The target is a DinB family protein from the FCB group.

Target sequence: MVNAHRRLSWWLVLLAVAVTAPAVRAQSAPTDYRDEFLAHFGRSSMKMTQLSAAVPESLYTWSPGEGVMSIAQVYMHIARYNYLYLDGSFGIEAPDGVDWQDFESITDKETIVAALRASIAHVRKAAGAMTEDDLTRRMPLYGQEVPGWAVLFQLLSHMNEHVGQSIAYARMNDIVPPWSR

Starting binder sequence: GKRELLERFLAKVLEARKSGNPYDIERAANKVMRETDDPDLVYAVFNEGGPYIYAGDVESVRKVIDKAVA

Structure prediction before any mutation:
């Protein structure tokens, strides 16, 4: 006749142990996509940081042909779109005083290197702060409605097109990328 | 404080660098940024010192850190 009180106490002990167990961290698929974006964006951005420093200023206005973007224009095109996708799809504005829509007219190396680095920091900060809601809600991109994580995929995909272009431009001018040397 | 945060950041990214995979450096840096209440400080140091971290140039990274905590 004494087991009912002991069974209740045992049941409470099992519940207490279950409550105190270390939580298994469950990370959602959208936050996994954001984290992989940041790792790949970071690597691609480091390549651009190293290339932009390694290319001499005299080459910043060089272009491989008529009607083709110069080195300066490609670097500033990358920086412009680092702001454009965040603004246009997420509604995340650039910091005060950043006029990214006119970036591609700038040819001064010191200004371009600084603007490129600032655009990279802006993307890292914005994407790192995104919640699961930011990553899953639908937003406009090129006339379609896509989840926020797909906008990050587009940002990285577009940047990498121009990373490849920038590497080719550097090698055409006998500049070995610093990470390849 | 700031120095403690940045020393932890440096230790984490240098340990990650040992793998030879640059994405491990990025993952380590991003984890520190998410876990701290001062991610802008870590962003600033990584933005300036990242090429030195990739190269394993600890002396140059420490100069960036010293400037950031001044």
């Amino acid at each position: 006749m004494v087991n009912a009180h002991r069974r209740l106490s045992w049941w409470l002990v099992l519940l207490a142990v279950a409550v105190t167990a270390p939580a298994v961290r469950a990370q959602s698929a959208p936050t996994d996509y954001r984290d992989e974006f940041l790792a790949h964006f970071g690597r691609s951005s480091m390549k651009m940081t190293q290339l932009s420093a390694a290319v001499p200023e005299s080459l910043y206005t060089w272009s491989p042909g008529e009607g083709v973007m110069s080195i300066a224009q490609v670097y500033m095109h990358i920086a412009r779109y680092n702001y454009l996708y965040l603004d246009g799809s997420f509604g995340i504005e650039a910091p005060d005083g950043v006029d990214w829509q006119d970036f591609e007219s700038i040819t001064d190396k010191e200004t371009i290197v600084a603007a490129l680095r600032a655009s990279i920091a802006h993307v890292r900060k914005a994407a790192g702060a995104m919640t699961e809601d930011d990553l899953t809600r639908r937003m406009p991109l090129y006339g379609q409605e896509v989840p926020g994580w797909a906008v990050l995929f587009q940002l990285l995909s577009h940047m990498n097109e121009h990373v490849g272009q920038s590497i080719a431009y550097a090698r055409m001018n006998d500049i070995v990328p610093p990470w390849s040397r | 404080g700031k120095r403690e945060l940045l020393e932890r950041f440096l230790a984490k990214v240098l340990e990650a660098r040992k793998s030879g995979n640059p994405y491990d450096i990025e993952r380590a840096a991003n984890k520190v940024m998410r876990e701290t209440d001062d991610p802008d400080l870590v962003y600033a140091v990584f933005n300036e010192g990242g090429p030195y971290i990739y190269a394993g140039d600890v002396e140059s990274v420490r100069k960036v850190i010293d400037k950031a905590v001044a």

Every structure and every effect described here comes from comparing computer predictions, not from measurement.

## Round 1

What happens when the starting binder takes E26R, N30Q and P51E together?

Prediction: A large loss, with no reliable bound arrangement. In the parent sequence, binder Glu26 forms a salt bridge with target Arg124, binder Asn30 hydrogen-bonds to that arginine, and binder Pro51 rests against target Met46 and Gln50. A positive charge at position 26 may repel Arg124, but the three effects cannot be separated.

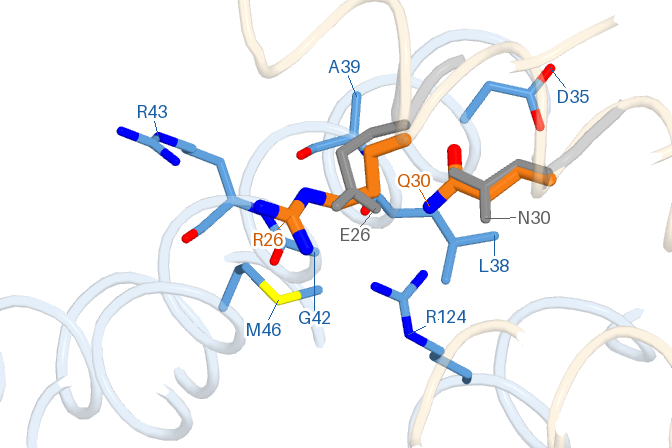
E26R and N30Q overlaid on the parent's pose near target Arg43 and Arg124, with old side chains gray, new ones orange and target residues blue. These views use one predicted model apiece and draw its polar contacts as dashes; the text counts only contacts that most of the models share.

## Round 2

How does Y54L, in the binder's third helix, affect the design?

Prediction: The variant is expected to be a much weaker binder. Binder Tyr54 lies against target Arg43 and Met46, whereas the leucine version has no dependable placement. A broad aromatic ring probably covers these long side chains in a way that leucine cannot.

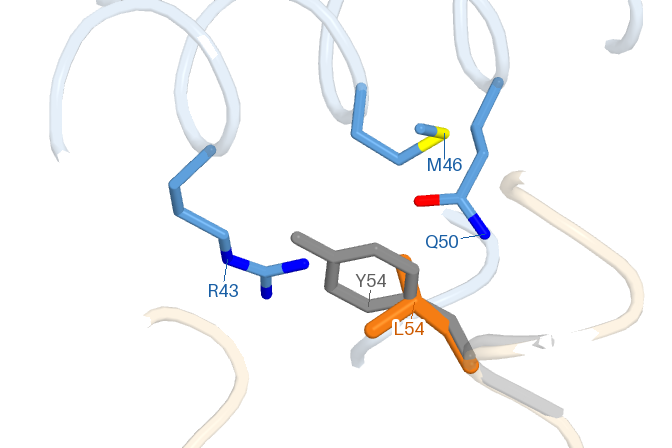
Y54L overlaid on the parent's pose, with target Arg43, Met46 and Gln50.

## Round 3

What does P22A do in the binder's second helix?

Prediction: Essentially no change. Alanine touches target Arg43 just as proline does, so the ring seems dispensable. Binder Arg34 no longer sits close to the like-charged target Arg34, without evident benefit. The starting design remains the parent sequence.

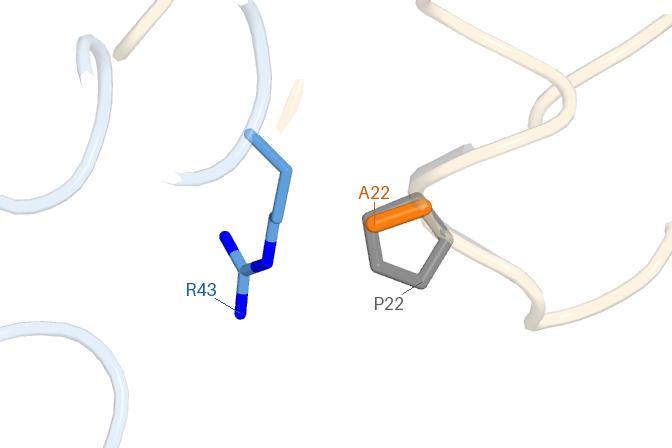
P22A beside target Arg43.

## Round 4

How does the binder fare with R34L, N47F and G50A?

Prediction: This trio brings a large predicted loss and leaves the binding position uncertain. In the parent sequence, binder Arg34 pairs with target Asp35, despite the nearby target Arg34. Binder Asn47 meets target Arg117, and binder Gly50 grazes target Met46. Losing the salt bridge or adding bulk at 47 and 50 could each be responsible.

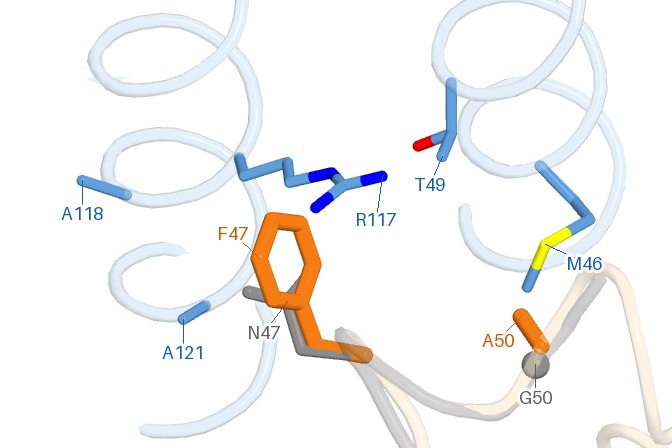
N47F and G50A overlaid on the parent's pose near target Met46, Thr49 and Arg117.

## Round 5

What follows from P39E, at the start of the binder's third helix?

Prediction: A gain, and P39E is carried forward. Binder Pro39 has no consistent target contact, while glutamate brushes target Lys125. The binder's and target's Arg34 side chains also separate, although that brings no gain in round 3. Charge attraction or a more adaptable backbone may help, but so light a contact does not settle the cause.

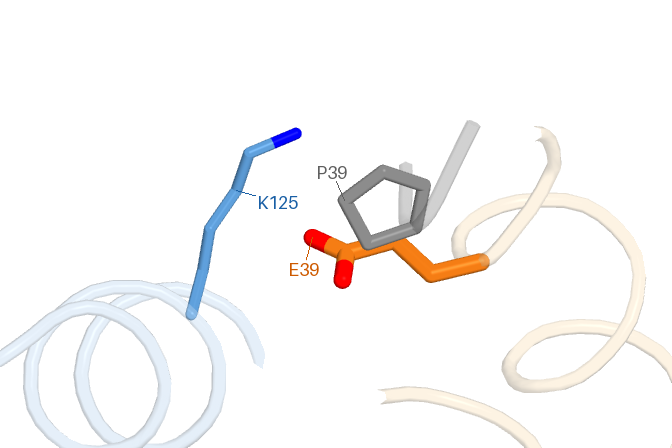
P39E near target Lys125.

## Round 6

With Glu39 in place, what is the effect of D40E next door?

Prediction: The design is expected to be a weaker binder. Binder Asp40 makes a salt bridge with target Lys125, which glutamate only skims. Since the charge is the same, the extra methylene group probably puts the carboxylate in the wrong place.

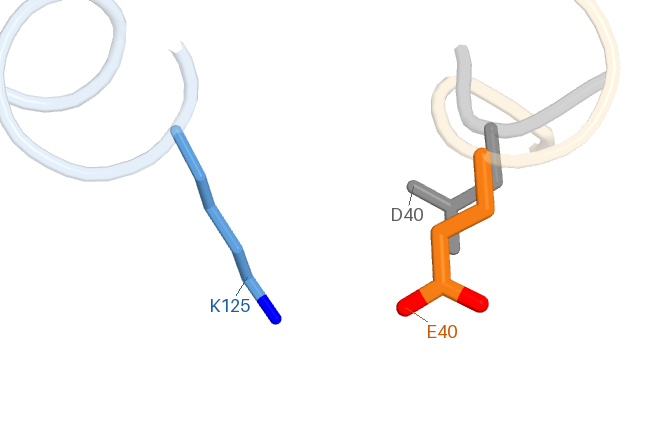
D40E near target Lys125.

## Round 7

What comes of combining Y23T, E26T and N47F?

Prediction: Together they give a predicted loss. Binder Tyr23 and Glu26 both touch target Arg43, and neither threonine does: Thr23 meets target Ala39 and His40, and Thr26 meets target Ala39 and Gly42. Binder Phe47 sits more firmly against target Thr49 and Arg117 than asparagine does, and binder Arg27 picks up target Ala39, but the bridge from binder Asp40 to target Lys125 disappears. Uncovering Arg43 and losing that bridge may outweigh the additions.

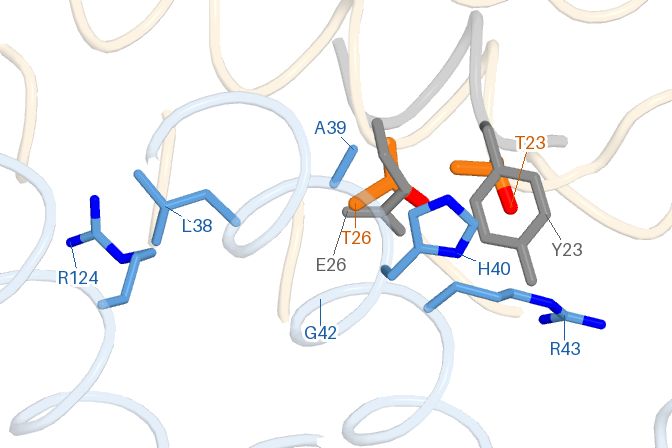
E26T and Y23T with target Ala39, His40, Gly42 and Arg43.

## Round 8

How does E26Q change the picture?

Prediction: A weaker binder is expected. Binder Gln26 keeps glutamate's contacts with target Ala39, Gly42 and Arg43, though binder Pro51 loses touch with target Met46. The two side chains are similar in shape, so the negative charge probably matters near target Arg43 and Arg124, even though the current parent sequence shows no salt bridge from this position.

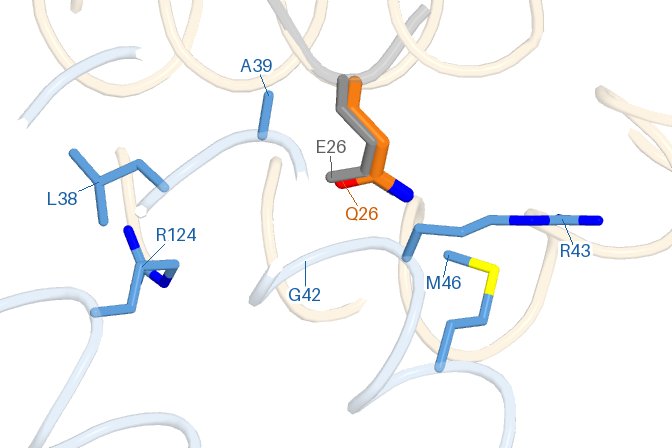
E26Q with target Ala39, Gly42, Arg43 and Arg124.

## Round 9

What about T36I, in the loop between the binder's second and third helices?

Prediction: The result is a predicted loss. Neither residue contacts the target consistently. Elsewhere, binder Tyr43 leaves target Ala121, meets target Lys125 and hydrogen-bonds to the backbone of target Arg124, while the two Arg34 side chains come close again. The effect looks indirect, perhaps through a change in loop shape.

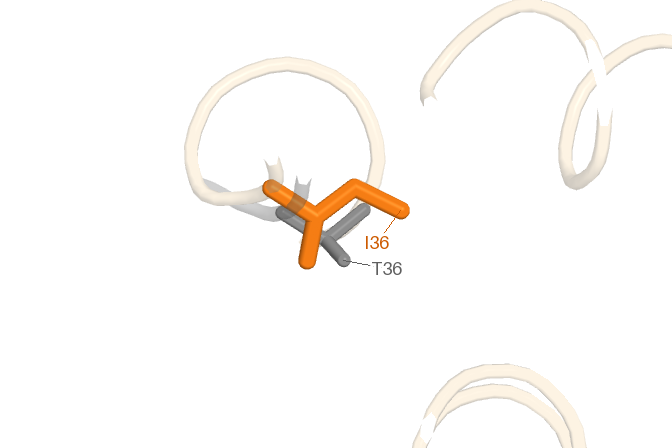
T36I, with no target residue near enough to be drawn.

## Round 10

Where does R27M leave the design?

Prediction: It suffers a large predicted loss. Binder Arg27 forms a salt bridge with target Glu36, and the methionine variant cannot be placed with any certainty. Methionine is long and flexible but uncharged, which suggests that this charge pair helps anchor the second helix.

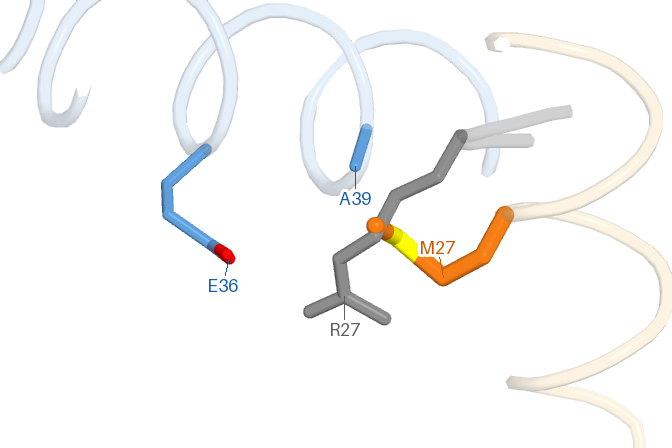
R27M with target Glu36 and Ala39.

## Round 11

What do Y23F, F46Y and N47E do as a set?

Prediction: The variant is expected to be a stronger binder, and all three mutations join the parent sequence. Binder Phe23 keeps tyrosine's contacts with target His40 and Arg43. Binder Phe46 only grazes target Met46, whereas Tyr46 rests against it and hydrogen-bonds to the backbone of target Gly42. Binder Glu47 replaces asparagine's faint contacts with a firmer one to target Arg117. The added hydroxyl and the complementary charge are both plausible contributors, but neither is tested alone.

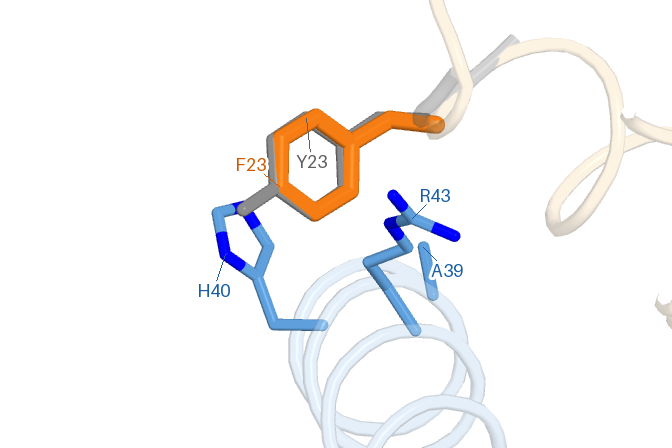
Y23F with target Ala39, His40 and Arg43.

## Round 12

How does the new parent sequence respond to E47Y?

Prediction: With a large loss. Binder Glu47 lies along target Arg117, while the tyrosine variant finds no trustworthy pose. The ring removes a negative charge beside the arginine and may also be awkward to fit, although phenylalanine is accommodated here in round 7.

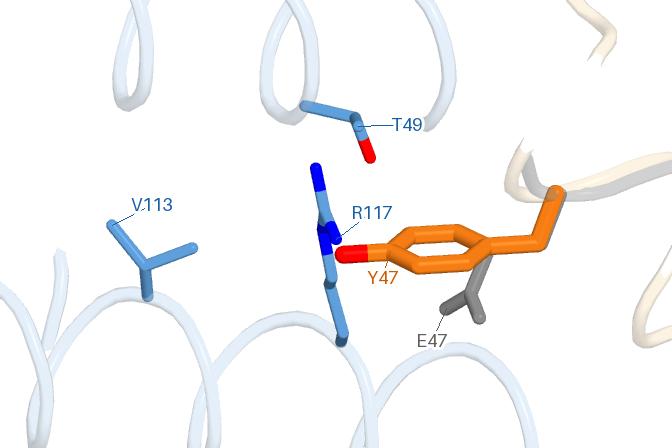
E47Y overlaid on the parent's pose, with target Thr49, Val113 and Arg117.

## Round 13

What is the combined effect of E26Y, D40A and E47Q?

Prediction: A far weaker binder is expected, and its position on the target is unresolved. Three binder acids disappear at once: Glu26 beside target Arg43, Asp40 paired with target Lys125, and Glu47 against target Arg117. Reduced attraction to these basic residues is a likely explanation, though the bulk of Tyr26 could also contribute.

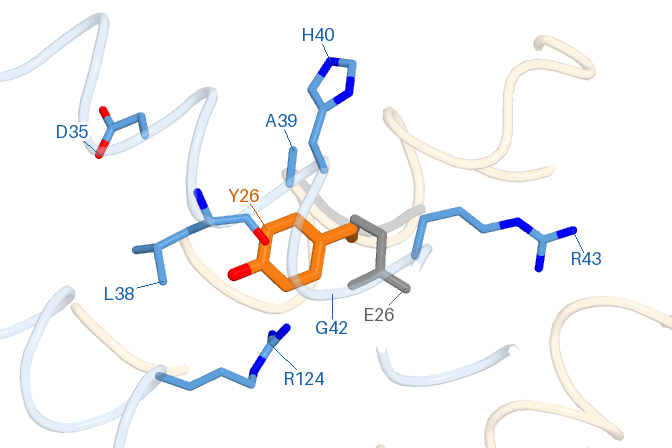
E26Y overlaid on the parent's pose near target Ala39, Gly42, Arg43 and Arg124.

## Round 14

What does E47R do on its own?

Prediction: The predicted loss is large, and no convincing complex emerges. Where binder Glu47 meets target Arg117, arginine would set two positive charges side by side. Repulsion may add to the cost, but neutral tyrosine also fares badly, so the missing glutamate is the common thread.

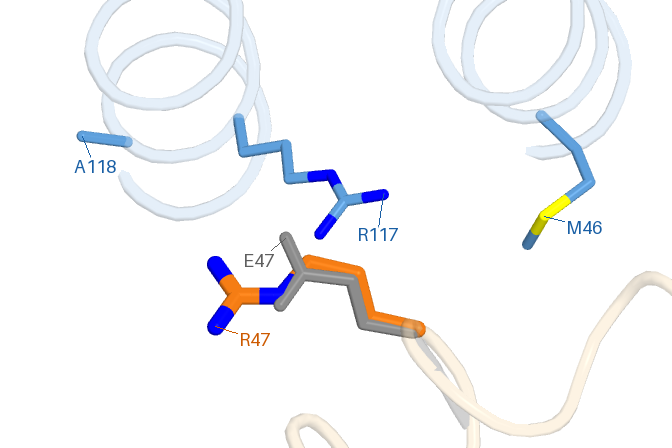
E47R overlaid on the parent's pose, with target Met46, Arg117 and Ala118.

## Round 15

How does Y43L, in the binder's third helix, turn out?

Prediction: This design is expected to be a much weaker binder. Binder Leu43 still touches target Ala121 and Arg124, as tyrosine does, so the contact partners do not explain the drop. The flat ring may offer more surface to the arginine, or better support the binder's own fold.

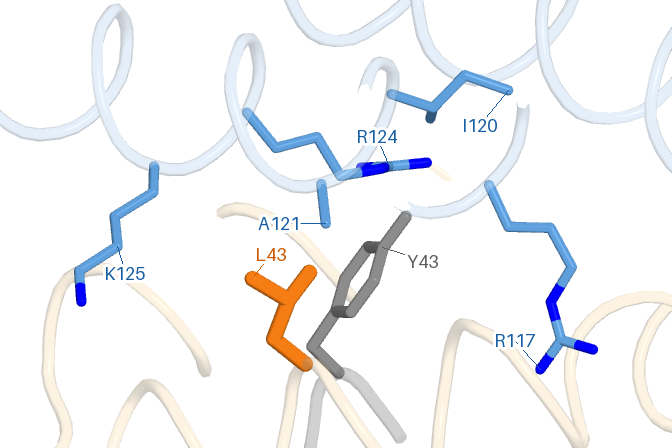
Y43L with target Ile120, Ala121, Arg124 and Lys125.

## Round 16

What results from F23L, N30T and Y54I together?

Prediction: These add up to a large predicted loss, with the binding arrangement in doubt. In the parent sequence, binder Phe23 covers target His40 and Arg43, binder Asn30 hydrogen-bonds to target Arg124, and binder Tyr54 covers target Arg43 and Met46. Removing both rings around Arg43 probably hurts. Round 2 points to position 54, but the other mutations may share the blame.

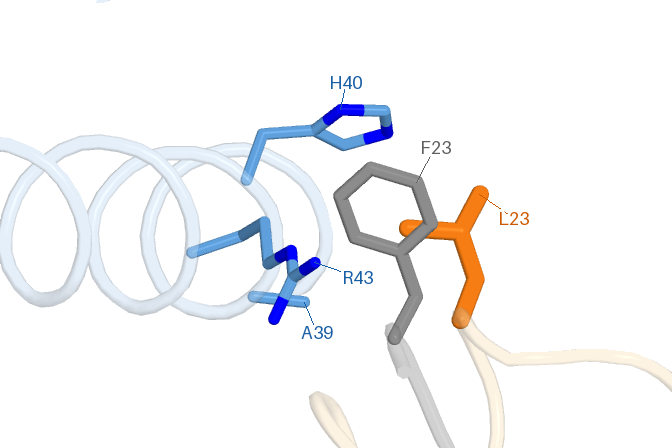
F23L with target Ala39, His40 and Arg43.

## Round 17

What difference does E39Y make?

Prediction: Practically none, and the parent sequence keeps glutamate. Binder Glu39 now has no stable target contact, whereas tyrosine leans on target Lys125 and hydrogen-bonds to its backbone. Binder Asn30 also gains contact with target Leu38, including a backbone hydrogen bond. These additions bring no net predicted gain, and negative charge appears optional at position 39.

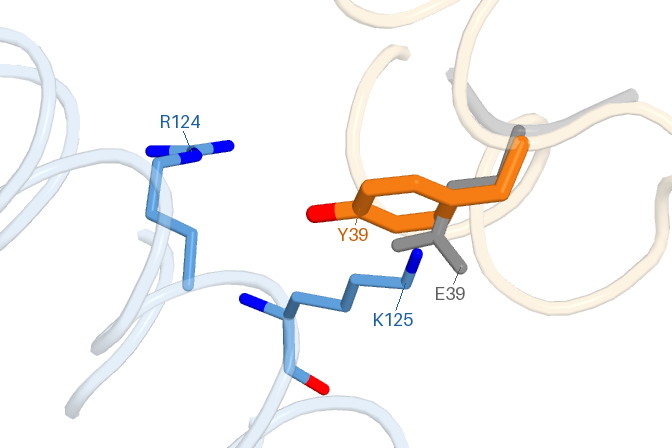
E39Y with target Arg124 and Lys125.

## What the predictions favor

The best design carries Y23F, P39E, F46Y and N47E. It has a confidently modelled interface and is expected to be a much stronger binder than the starting design.

Final binder sequence: GKRELLERFLAKVLEARKSGNPFDIERAANKVMRETDDEDLVYAVYEEGGPYIYAGDVESVRKVIDKAVA

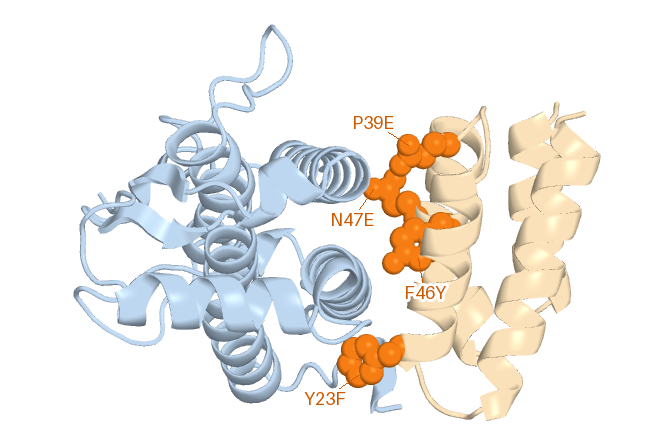
The whole final complex, with the target pale blue, the binder pale orange and side chains that differ from the start as orange spheres.

The predictions favor two binder helices that match the target's charges. Binder Arg27 and Arg34 pair with target Glu36 and Asp35, while binder Glu26, Asp40 and Glu47 face target Arg43, Lys125 and Arg117, respectively. Single mutations support keeping the charged residues at 26, 27, 40 and 47, with the shorter acid preferred at 40.

Aromatic rings are favored too, most clearly binder Tyr43 against target Ala121 and Arg124, and binder Tyr54 against target Arg43 and Met46. Binder Phe23 adds cover for target His40 and Arg43, and binder Tyr46 reaches the backbone of target Gly42. Binder Asn30 and Met33 meet target Arg124, and binder Pro51 meets target Met46 and Gln50. The evidence for these supporting positions is weaker, since none is changed alone.

Binder position 22 accepts proline or alanine, and position 39 accepts glutamate or tyrosine. The predictions argue against removing or reversing the matched charges, lengthening Asp40, replacing Tyr43 or Tyr54 with leucine, and putting isoleucine at loop position 36.